# Substitutions in a nanobody directed at D-beta-hydroxybutyrate dehydrogenase

The target was D-beta-hydroxybutyrate dehydrogenase from *Geobacillus stearothermophilus*.

Target sequence used: MMEHRTALITGAARGIGYEVAKTLAEHGANVVLVDLRQEEVEQAARSLRELGYEAVGVKCDVTVEQEVKQAINEAVNRGALMLS

Starting nanobody, numbered sequentially along its chain: QVQLQESGGGLVQAGGSLRLSCAASGRTDSIYRMGWFRQAPGKEREFVATIRWSDGSTYYTDSVKGRFTISRDNAKNTVYLQMNSLKPDDTAVYYCAARGRSSLANRPTEGYDYWGQGTQVTVSS

Predicted structure:
């Protein structure tokens, strides 16, 4: 049950990651979409916002610790964090 | 623990412009979103526009897109609603509203726990 939680999803600009983010939003989660591809992840988040959901896209290279910390801080600032 | 004070309402001719302001005080560090709702006589209160505090992203109801602009002044904890090309159908009491960071809502139109007293906007033909 993702209702009223924030989920951080890696690889979320397209494909399976995007579909996971969309499904979690449909079940009540705020979603933070993370991907190395900045323009694509921003567009993916915009598409979820156009569907009426709270969504943000964050560029993050998951191999870089500082970028992972920044992405997690963004998710925590948006509410209780739930990682999938 | 957040107090909201609207200003800027009034009477304006159709086609004119008006700018509403909403100043927030109290626990303003807890604000996640601020926005505007309106209620016309005999109708239910409806969402107008909202801005997310962290990144300034905006969301509008369809009937005001292209005519209304929501913005914020970070230094003053104030949001504005610039209303252009006003129509008689825009006549309503406009309410400022805020969503705190503890809100459980996942849609920009929901989860507003703090409300101002409202300011009247009247658009004459």
């Amino acid at each position: 049950m993702m209702e009223h939680r924030t989920a951080l999803i890696t690889g979320a600009a397209r494909g399976i990651g995007y579909e996971v983010a969309k499904t979690l939003a449909e079940h009540g989660a705020n979603v933070v979409l993370v991907d190395l591809r900045q323009e694509e992840v921003e567009q993916a988040a915009r598409s979820l916002r156009e569907l009426g959901y709270e969504a943000v896209g964050v560029k993050c290279d998951v191999t870089v610790e500082q970028e992972v910390k920044q992405a997690i801080n963004e998710a925590v600032n948006r509410g209780a964090l739930m990682l999938s | 623990q957040v107090q909201l004070q609207e200003s800027g309402g009034g009477l304006v001719q159709a086609g004119g412009s008006l700018r509403l302001s909403c100043a927030a005080s109290g626990r303003t560090d807890s604000i996640y979103r601020m926005g505007w709702f309106r209620q016309a006589p005999g109708k239910e209160r409806e969402f107008v526009a909202t801005i997310r505090w962290s990144d300034g992203s905006t969301y509008y109801t369809d009937s005001v897109k292209g005519r209304f602009t929501i913005s914020r002044d970070n230094a003053k904890n104030t949001v504005y609603l610039q209303m252009n090309s006003l129509k008689p159908d825009d006549t309503a009491v406009y309410y400022c509203a805020a969503r705190g960071r503890s809100s459980l809502a996942n849609r920009p139109t929901e989860g507003y726990d703090y409300w101002g007293q409202g300011t009247q906007v009247t658009v004459s033909s």

No experimental measurements were used; all structures and binding effects were computational predictions.

## Trial 1: Tyr32Lys

Tyr32Lys, in CDR1, was examined first, and it diminished predicted binding. Neither the starting nanobody nor the variant could be placed reliably on the target, so no contacts explained the difference. The starting design remained the template, the best design so far and the basis for the next trial.

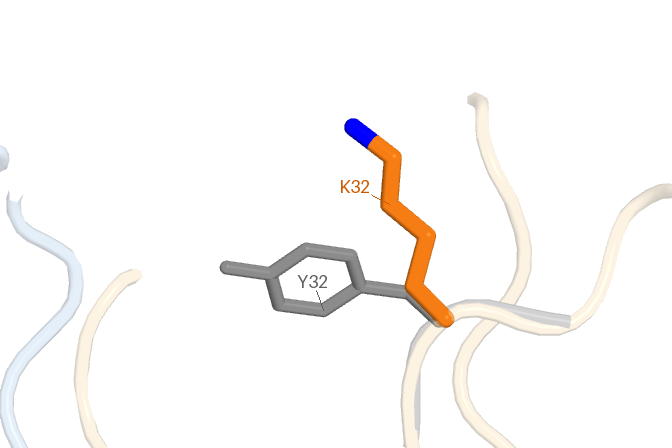
Tyr32Lys, with the old binder laid onto the new pose, the old side chain gray and the new one orange; target residues, blue in close-ups, are too distant to appear. Each close-up shows one of several predicted models, with close polar atoms joined by dashes; the text follows the consensus of the predictions, so the two can differ.

## Trial 2: Pro108Ile

The Pro108Ile variant's modelled engagement with the target intensified, and a defined pose emerged. In CDR3, Ile108 rested against target Arg49, Gly52, Tyr53 and Glu54 and formed a main-chain hydrogen bond with Gly52. Unlike proline, isoleucine has a backbone NH to donate, which may have helped alongside its larger nonpolar surface. The variant became the template.

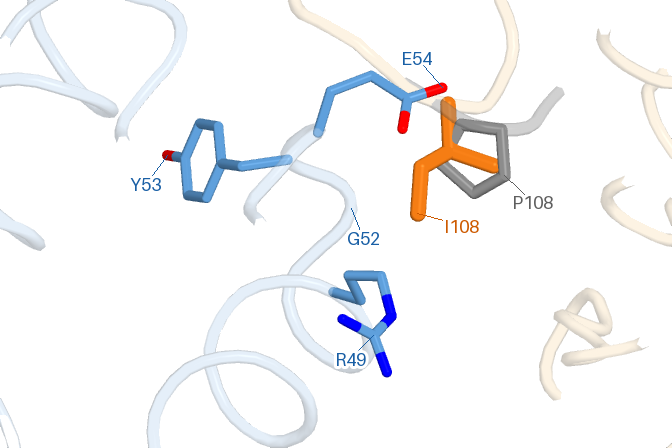
Pro108Ile beside target Arg49, Gly52, Tyr53 and Glu54.

## Trial 3: Tyr32Ser and Ser102Thr

With Tyr32Ser and Ser102Thr, the binder was predicted to bind less strongly, and its placement became uncertain. Binder Tyr32 had lain against target Glu54 and hydrogen-bonded to it, whereas Ser102 in CDR3 had no stable partner. Serine was plausibly too short to replace the tyrosine, although the two effects were not separated. Neither substitution was kept.

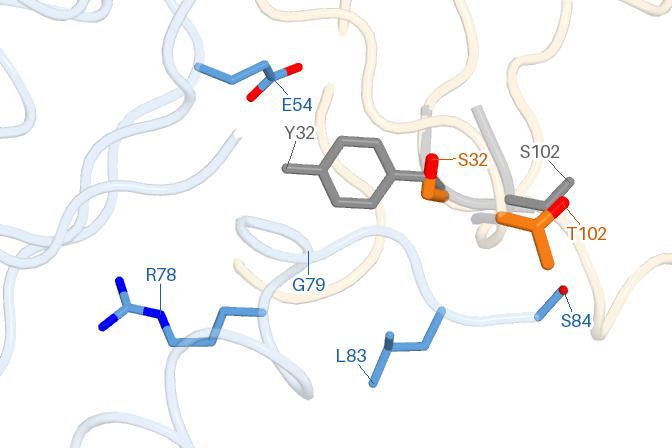
Tyr32Ser and Ser102Thr laid onto the template's pose, with target Glu54, Arg78, Gly79, Leu83 and Ser84.

## Trial 4: Ser57Asp and Ala105Ser

Ser57Asp and Ala105Ser were examined together, and predicted binding was greatly enhanced. In CDR2, Ser57 had only grazed target Arg49, but Asp57 settled against it in a salt bridge. Position 105 in CDR3 stayed peripheral, brushing target Asn30. Binder Asn106 also gained contact with that asparagine, while binder Arg99 lost its salt bridge to target Glu54. The new charge pair offered a plausible, though not isolated, explanation. Both substitutions entered the template.

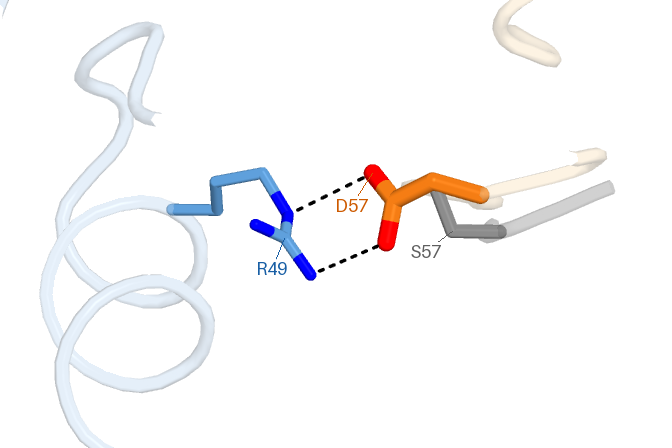
Ser57Asp beside target Arg49.

## Trial 5: Asn106Ile

The Asn106Ile variant's predicted engagement faded sharply, leaving no reliable pose. In CDR3, Asn106 had hydrogen-bonded to the backbone of target Ala25 and Ala29, fitted against Gly28, Ala29 and Asn30, and paired its main chain with that of Glu54. Isoleucine's branched, nonpolar side chain probably could not replace an amide among these backbone groups. The template was retained.

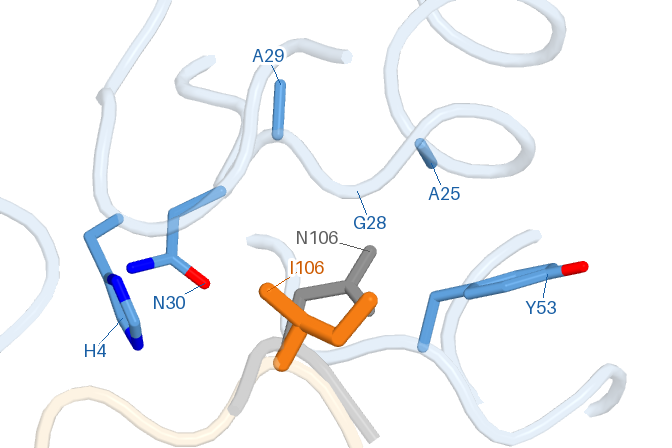
Asn106Ile among target His4, Ala25, Gly28, Ala29, Asn30 and Tyr53.

## Trial 6: Arg52His and Tyr59Met

With Arg52His and Tyr59Met in CDR2, the binder was expected to bind less strongly. Binder Arg52 had formed a salt bridge with target Glu54 and a hydrogen bond to the Ala55 backbone, despite lying near the like-charged Arg49. The shorter, largely neutral histidine instead met target Arg78 and bonded to its backbone. Binder Met59 lay against target Arg49 and Glu50, where tyrosine had covered Glu50 and Gly52.

Salt bridges appeared from binder Asp57 to target Arg46 and from binder Arg99 to target Glu54, while binder Asn106 lost contact with target Asn30. The gains apparently did not offset the losses, and the pair was discarded.

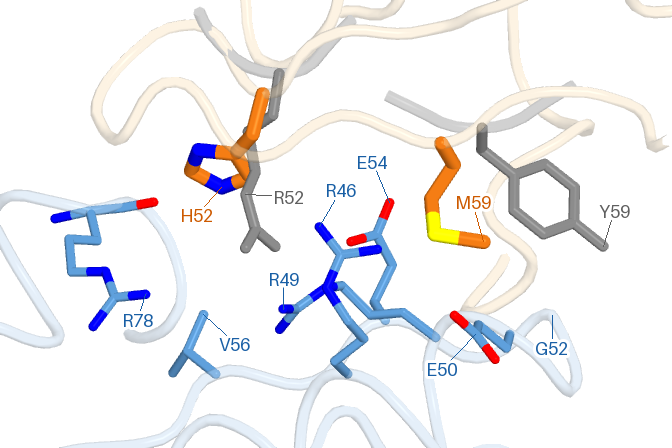
Arg52His and Tyr59Met with target Arg46, Arg49, Glu50, Gly52, Glu54, Val56 and Arg78.

## Trial 7: Ser102Thr

Ser102Thr was examined alone, and predicted binding was essentially unaffected. Neither side chain made lasting contact with the target, and the template kept serine. This suggested that Tyr32Ser had caused the decline in trial 3, although the template had since changed.

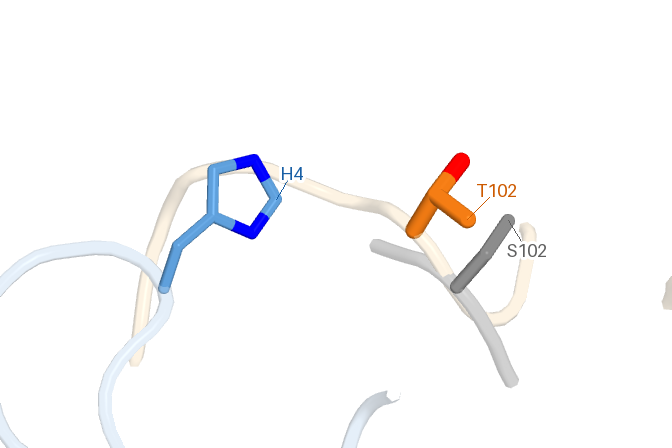
Ser102Thr with target His4.

## Trial 8: Ser102Asp and Asn106Leu

For the variant carrying Ser102Asp and Asn106Leu, computed engagement faded sharply, and no dependable pose remained. Leucine is close to asparagine in size, but its side chain cannot hydrogen-bond to the backbone of target Ala25 and Ala29. The result echoed Asn106Ile, although the new charge at binder position 102 may have contributed. Neither substitution was adopted.

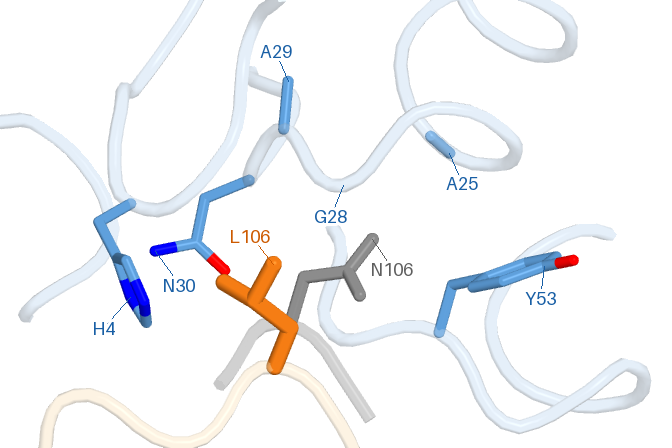
Asn106Leu among target His4, Ala25, Gly28, Ala29, Asn30 and Tyr53.

## Trial 9: Arg99Gln and Ser105Arg

Given Arg99Gln and Ser105Arg in CDR3, the binder was predicted to bind less strongly. Gln99 lost a marginal contact with target Glu54, while the long Arg105 reached target His4 and hydrogen-bonded to it. Other contacts formed with target Asn30 and Arg78, but hydrogen bonds from binder Tyr32 to target Glu54 and from binder Asn106 to target Ala29 disappeared. The lost bonds may have mattered more than the new ones. The template stood.

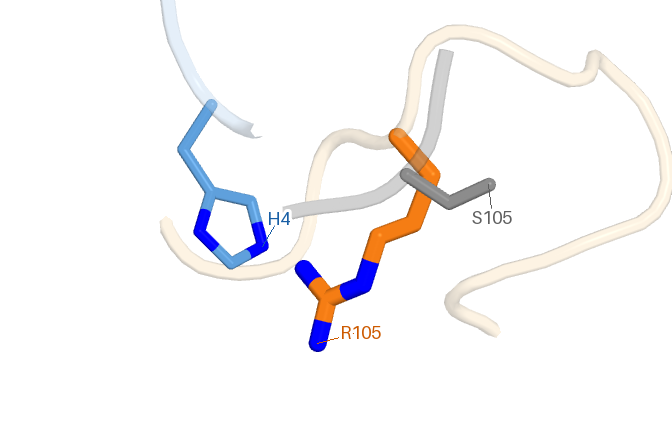
Ser105Arg beside target His4.

## Trial 10: Leu104Ile and Ile108Pro

Leu104Ile was examined with the reversion Ile108Pro, and predicted binding was greatly diminished. Binder position 104 kept its backbone hydrogen bond to target His4 and added packing there. Pro108 still touched target Tyr53 and Glu54 but lost Arg49 and Gly52, including the main-chain bond, consistent with its lack of an NH. Binder Arg99 and Arg107 gained polar contacts, while binder Tyr32 lost its bond to target Glu54 and binder Tyr59 left target Glu50. The pair was rejected.

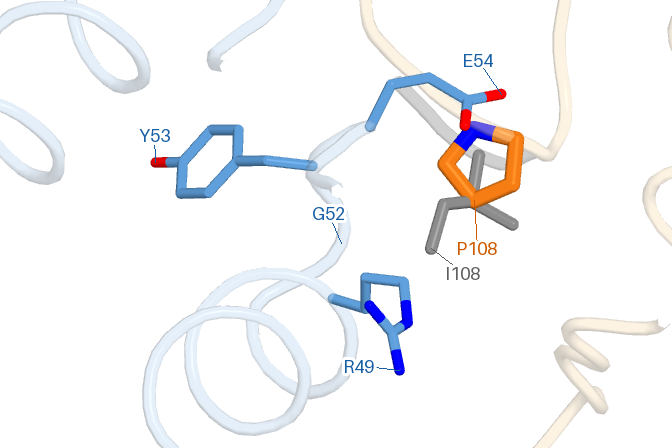
Ile108Pro beside target Arg49, Gly52, Tyr53 and Glu54.

## Trial 11: Asp29Ser

The Asp29Ser variant's modelled engagement remained about steady. This CDR1 position had no persistent target partner with either side chain. A new hydrogen bond from binder Arg101 to the backbone of target Asn77 brought no evident benefit, and the template was unchanged.

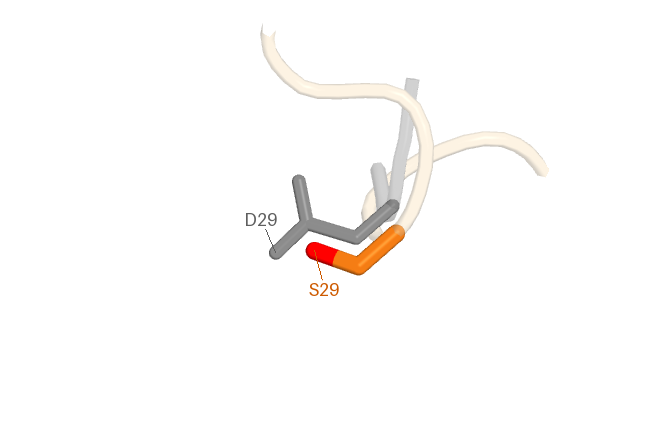
Asp29Ser, with no target residue near enough to be drawn.

## Trial 12: Ser54Gly and Tyr59Phe

With Ser54Gly and Tyr59Phe in CDR2, the binder was predicted to bind more strongly. Binder Ser54 had leaned on target Arg78 and bonded to its backbone. Glycine only skimmed target Asn77 and Arg78, but the neighbouring binder Asp55 now rested against that arginine. Binder Phe59, lacking the tyrosine hydroxyl, shifted from target Glu50 and Gly52 to Arg49 and Glu50. Glycine may have let the loop settle differently, and the ring may have suited the aliphatic portions of those charged side chains, but neither effect was isolated. Both substitutions joined the template.

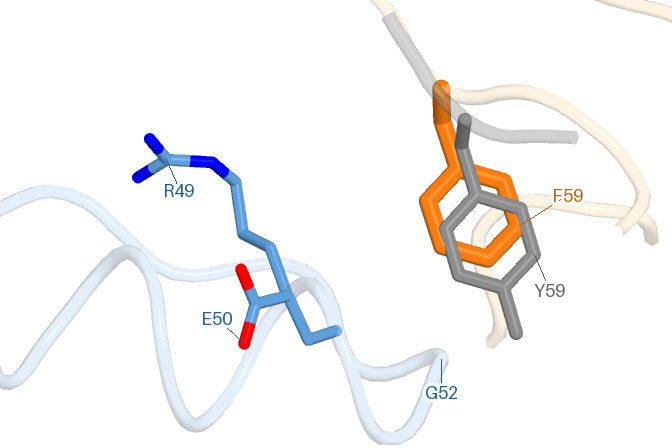
Tyr59Phe beside target Arg49, Glu50 and Gly52.

## Trial 13: Arg33Phe and Ile108Val

Arg33Phe and Ile108Val were examined next, and they greatly diminished predicted binding, leaving the pose unresolved. Phenylalanine could not reproduce the salt bridge from Arg33 in CDR1 to target Glu54, and valine offered less surface to the target patch around Gly52 and Tyr53. Either loss could have been responsible, and neither substitution was kept.

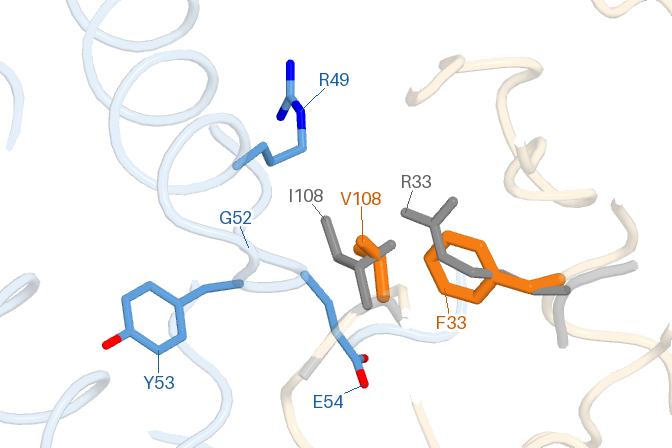
Ile108Val and Arg33Phe with target Arg49, Gly52, Tyr53 and Glu54.

## Trial 14: Arg101Phe

The Arg101Phe variant's predicted engagement faded. In CDR3, Arg101 had made only glancing contacts with target His4, Val76 and Ala80 through Met82, whereas phenylalanine lay against Gly79 and Met82. However, binder Tyr32 lost contact with target Leu81, and binder Arg52 approached the like-charged target Arg78. These indirect changes may have outweighed the added packing. The template kept arginine.

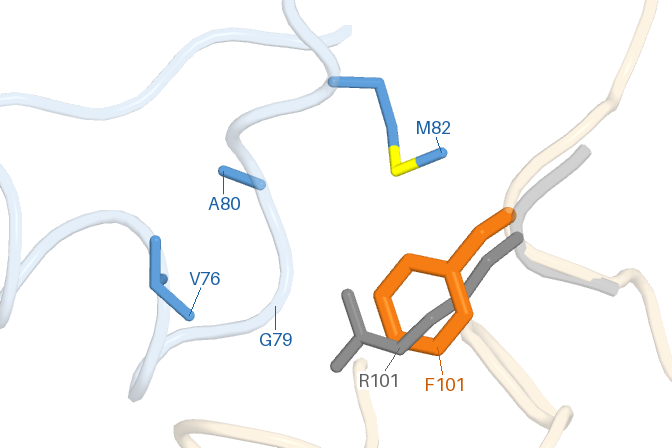
Arg101Phe with target Val76, Gly79, Ala80 and Met82.

## Trial 15: Asp57Ser

With the reversion Asp57Ser, the binder was expected to bind far less strongly. The salt bridge to target Arg49 gave way to a faint contact. Binder Tyr32 also lost its hold on target Leu81 and its bond to Gly79, and binder Arg52 now lay near target Arg78 instead of Arg49. A regained salt bridge from binder Arg99 to target Glu54 did not compensate. This single change supported Asp57 as a major source of the gain in trial 4, and aspartate stayed in the template.

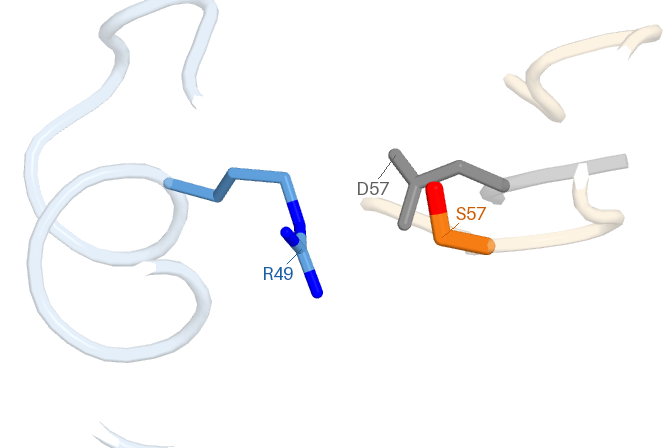
Asp57Ser beside target Arg49.

## Trial 16: Tyr32Arg and Asn106Asp

Tyr32Arg and Asn106Asp were examined jointly; computed binding was greatly diminished, with no trustworthy placement. Binder Tyr32 had spanned target Glu54, Gly79 and Leu81, a fit that flexible arginine might not reproduce. At binder position 106, aspartate preserved asparagine's shape but lacked its side-chain hydrogen-bond donor, probably a poor match for backbone carbonyls. The effects could not be separated, and both substitutions were dropped.

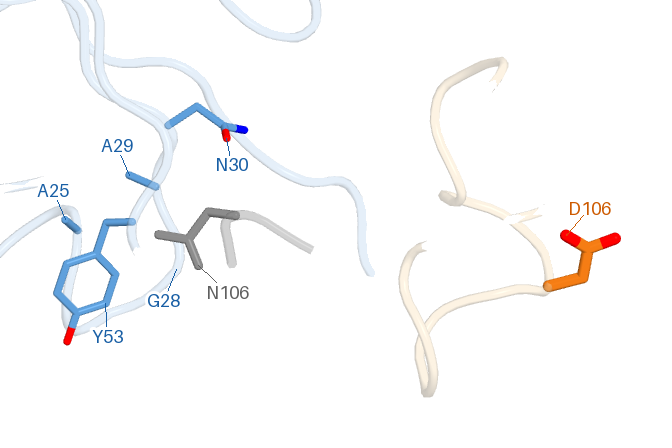
Asn106Asp laid onto the template's pose, with target Ala25, Gly28, Ala29, Asn30 and Tyr53.

## Trial 17: Ser103Thr and Asn106Pro

For the variant with Ser103Thr and Asn106Pro in CDR3, modelled engagement faded sharply. Thr103 lost the backbone hydrogen bond to target His4. Pro106 touched target His4 and Gly28 and retained the main-chain bond with Glu54, but the bonds to Ala25 and Ala29 were gone, again suggesting a need for the amide. Binder Asp55 also lost its salt bridge with target Arg78. The template was retained.

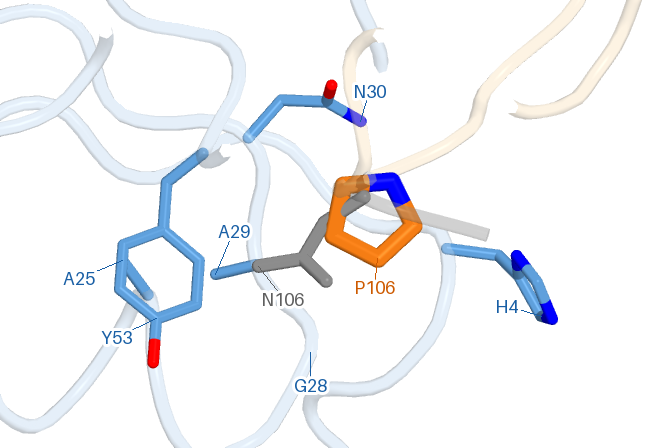
Asn106Pro among target His4, Ala25, Gly28, Ala29, Asn30 and Tyr53.

## Trial 18: Arg52Leu and Ser103Leu

Carrying Arg52Leu and Ser103Leu, the binder was predicted to bind far less strongly and could not be positioned reliably. Leucine at binder position 52 could supply neither the salt bridge to target Glu54 nor arginine's hydrogen bonds to the Ala55 and Arg78 backbone. Added bulk at binder position 103 may also have disturbed the bond to target His4. Neither substitution was carried forward.

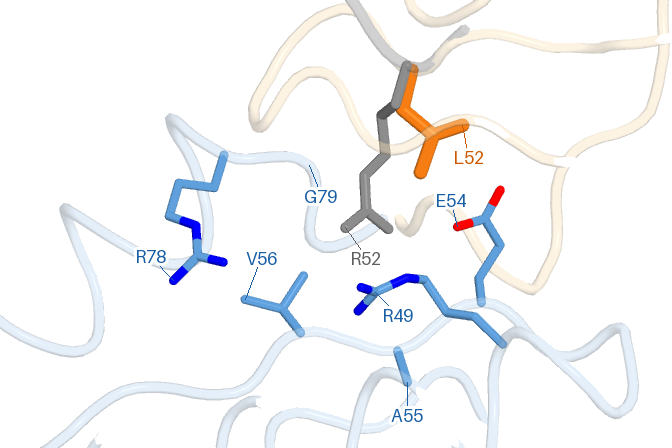
Arg52Leu laid onto the template's pose, with target Arg49, Glu54, Ala55, Val56, Arg78 and Gly79.

## Trial 19: Tyr32Pro and Ser105Lys

Tyr32Pro and Ser105Lys were examined together, and predicted binding was greatly diminished, with no settled pose. Proline removed the ring and hydroxyl that had engaged target Glu54, Gly79 and Leu81. Lysine introduced a long cation where serine had lightly brushed target His4, Asn30 and Leu81. Either could have contributed, and the template was unchanged.

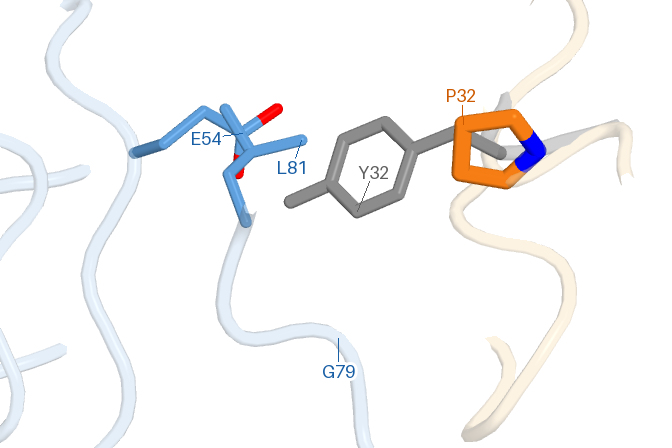
Tyr32Pro laid onto the template's pose, with target Glu54, Gly79 and Leu81.

## The resulting design

The best design combined Ser54Gly, Ser57Asp, Tyr59Phe, Ala105Ser and Pro108Ile. It was predicted to bind far better than the starting nanobody, and its interface was modelled with confidence.

Final sequence: QVQLQESGGGLVQAGGSLRLSCAASGRTDSIYRMGWFRQAPGKEREFVATIRWGDGDTFYTDSVKGRFTISRDNAKNTVYLQMNSLKPDDTAVYYCAARGRSSLSNRITEGYDYWGQGTQVTVSS

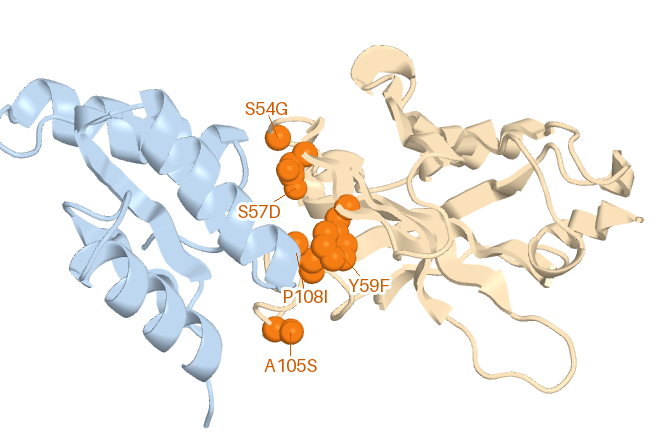
The final complex, with the target pale blue, the binder pale orange and the side chains that differ from the start as orange spheres.

## What the predictions favored

In CDR3, the predictions favored close recognition of the target's backbone. Binder position 106 called for asparagine, whose amide suited the main chain at target Ala25 and Ala29; every variant replacing it fared far worse, although only isoleucine was tested alone. Binder position 108 favored isoleucine over proline, combining nonpolar packing with a main-chain bond to target Gly52. Binder Ser103 bonded to target His4, and binder Arg107, never varied, bonded to target Leu51 and Tyr53.

In CDR1 and CDR2, the favored design matched charges locally. Binder Arg33 and Arg52, supported by the ring and hydroxyl of Tyr32, surrounded target Glu54. Binder Asp57 and Asp55 paired with target Arg49 and Arg78 respectively, with direct evidence for the value of Asp57. Glycine at binder position 54 and phenylalanine at 59 were favored as a pair.

The predictions argued against removing these charge pairs or replacing binder Tyr32 or Asn106. Variants with phenylalanine at binder position 101 or a long cation at 105 also fared worse, the latter only in combination with other changes, while modest substitutions at the non-contacting positions 29 and 102 made little difference. Overall, the predictions favored preserving the network around target Arg49, Glu54 and the Ala25 to Asn30 backbone over adding contacts at its edge.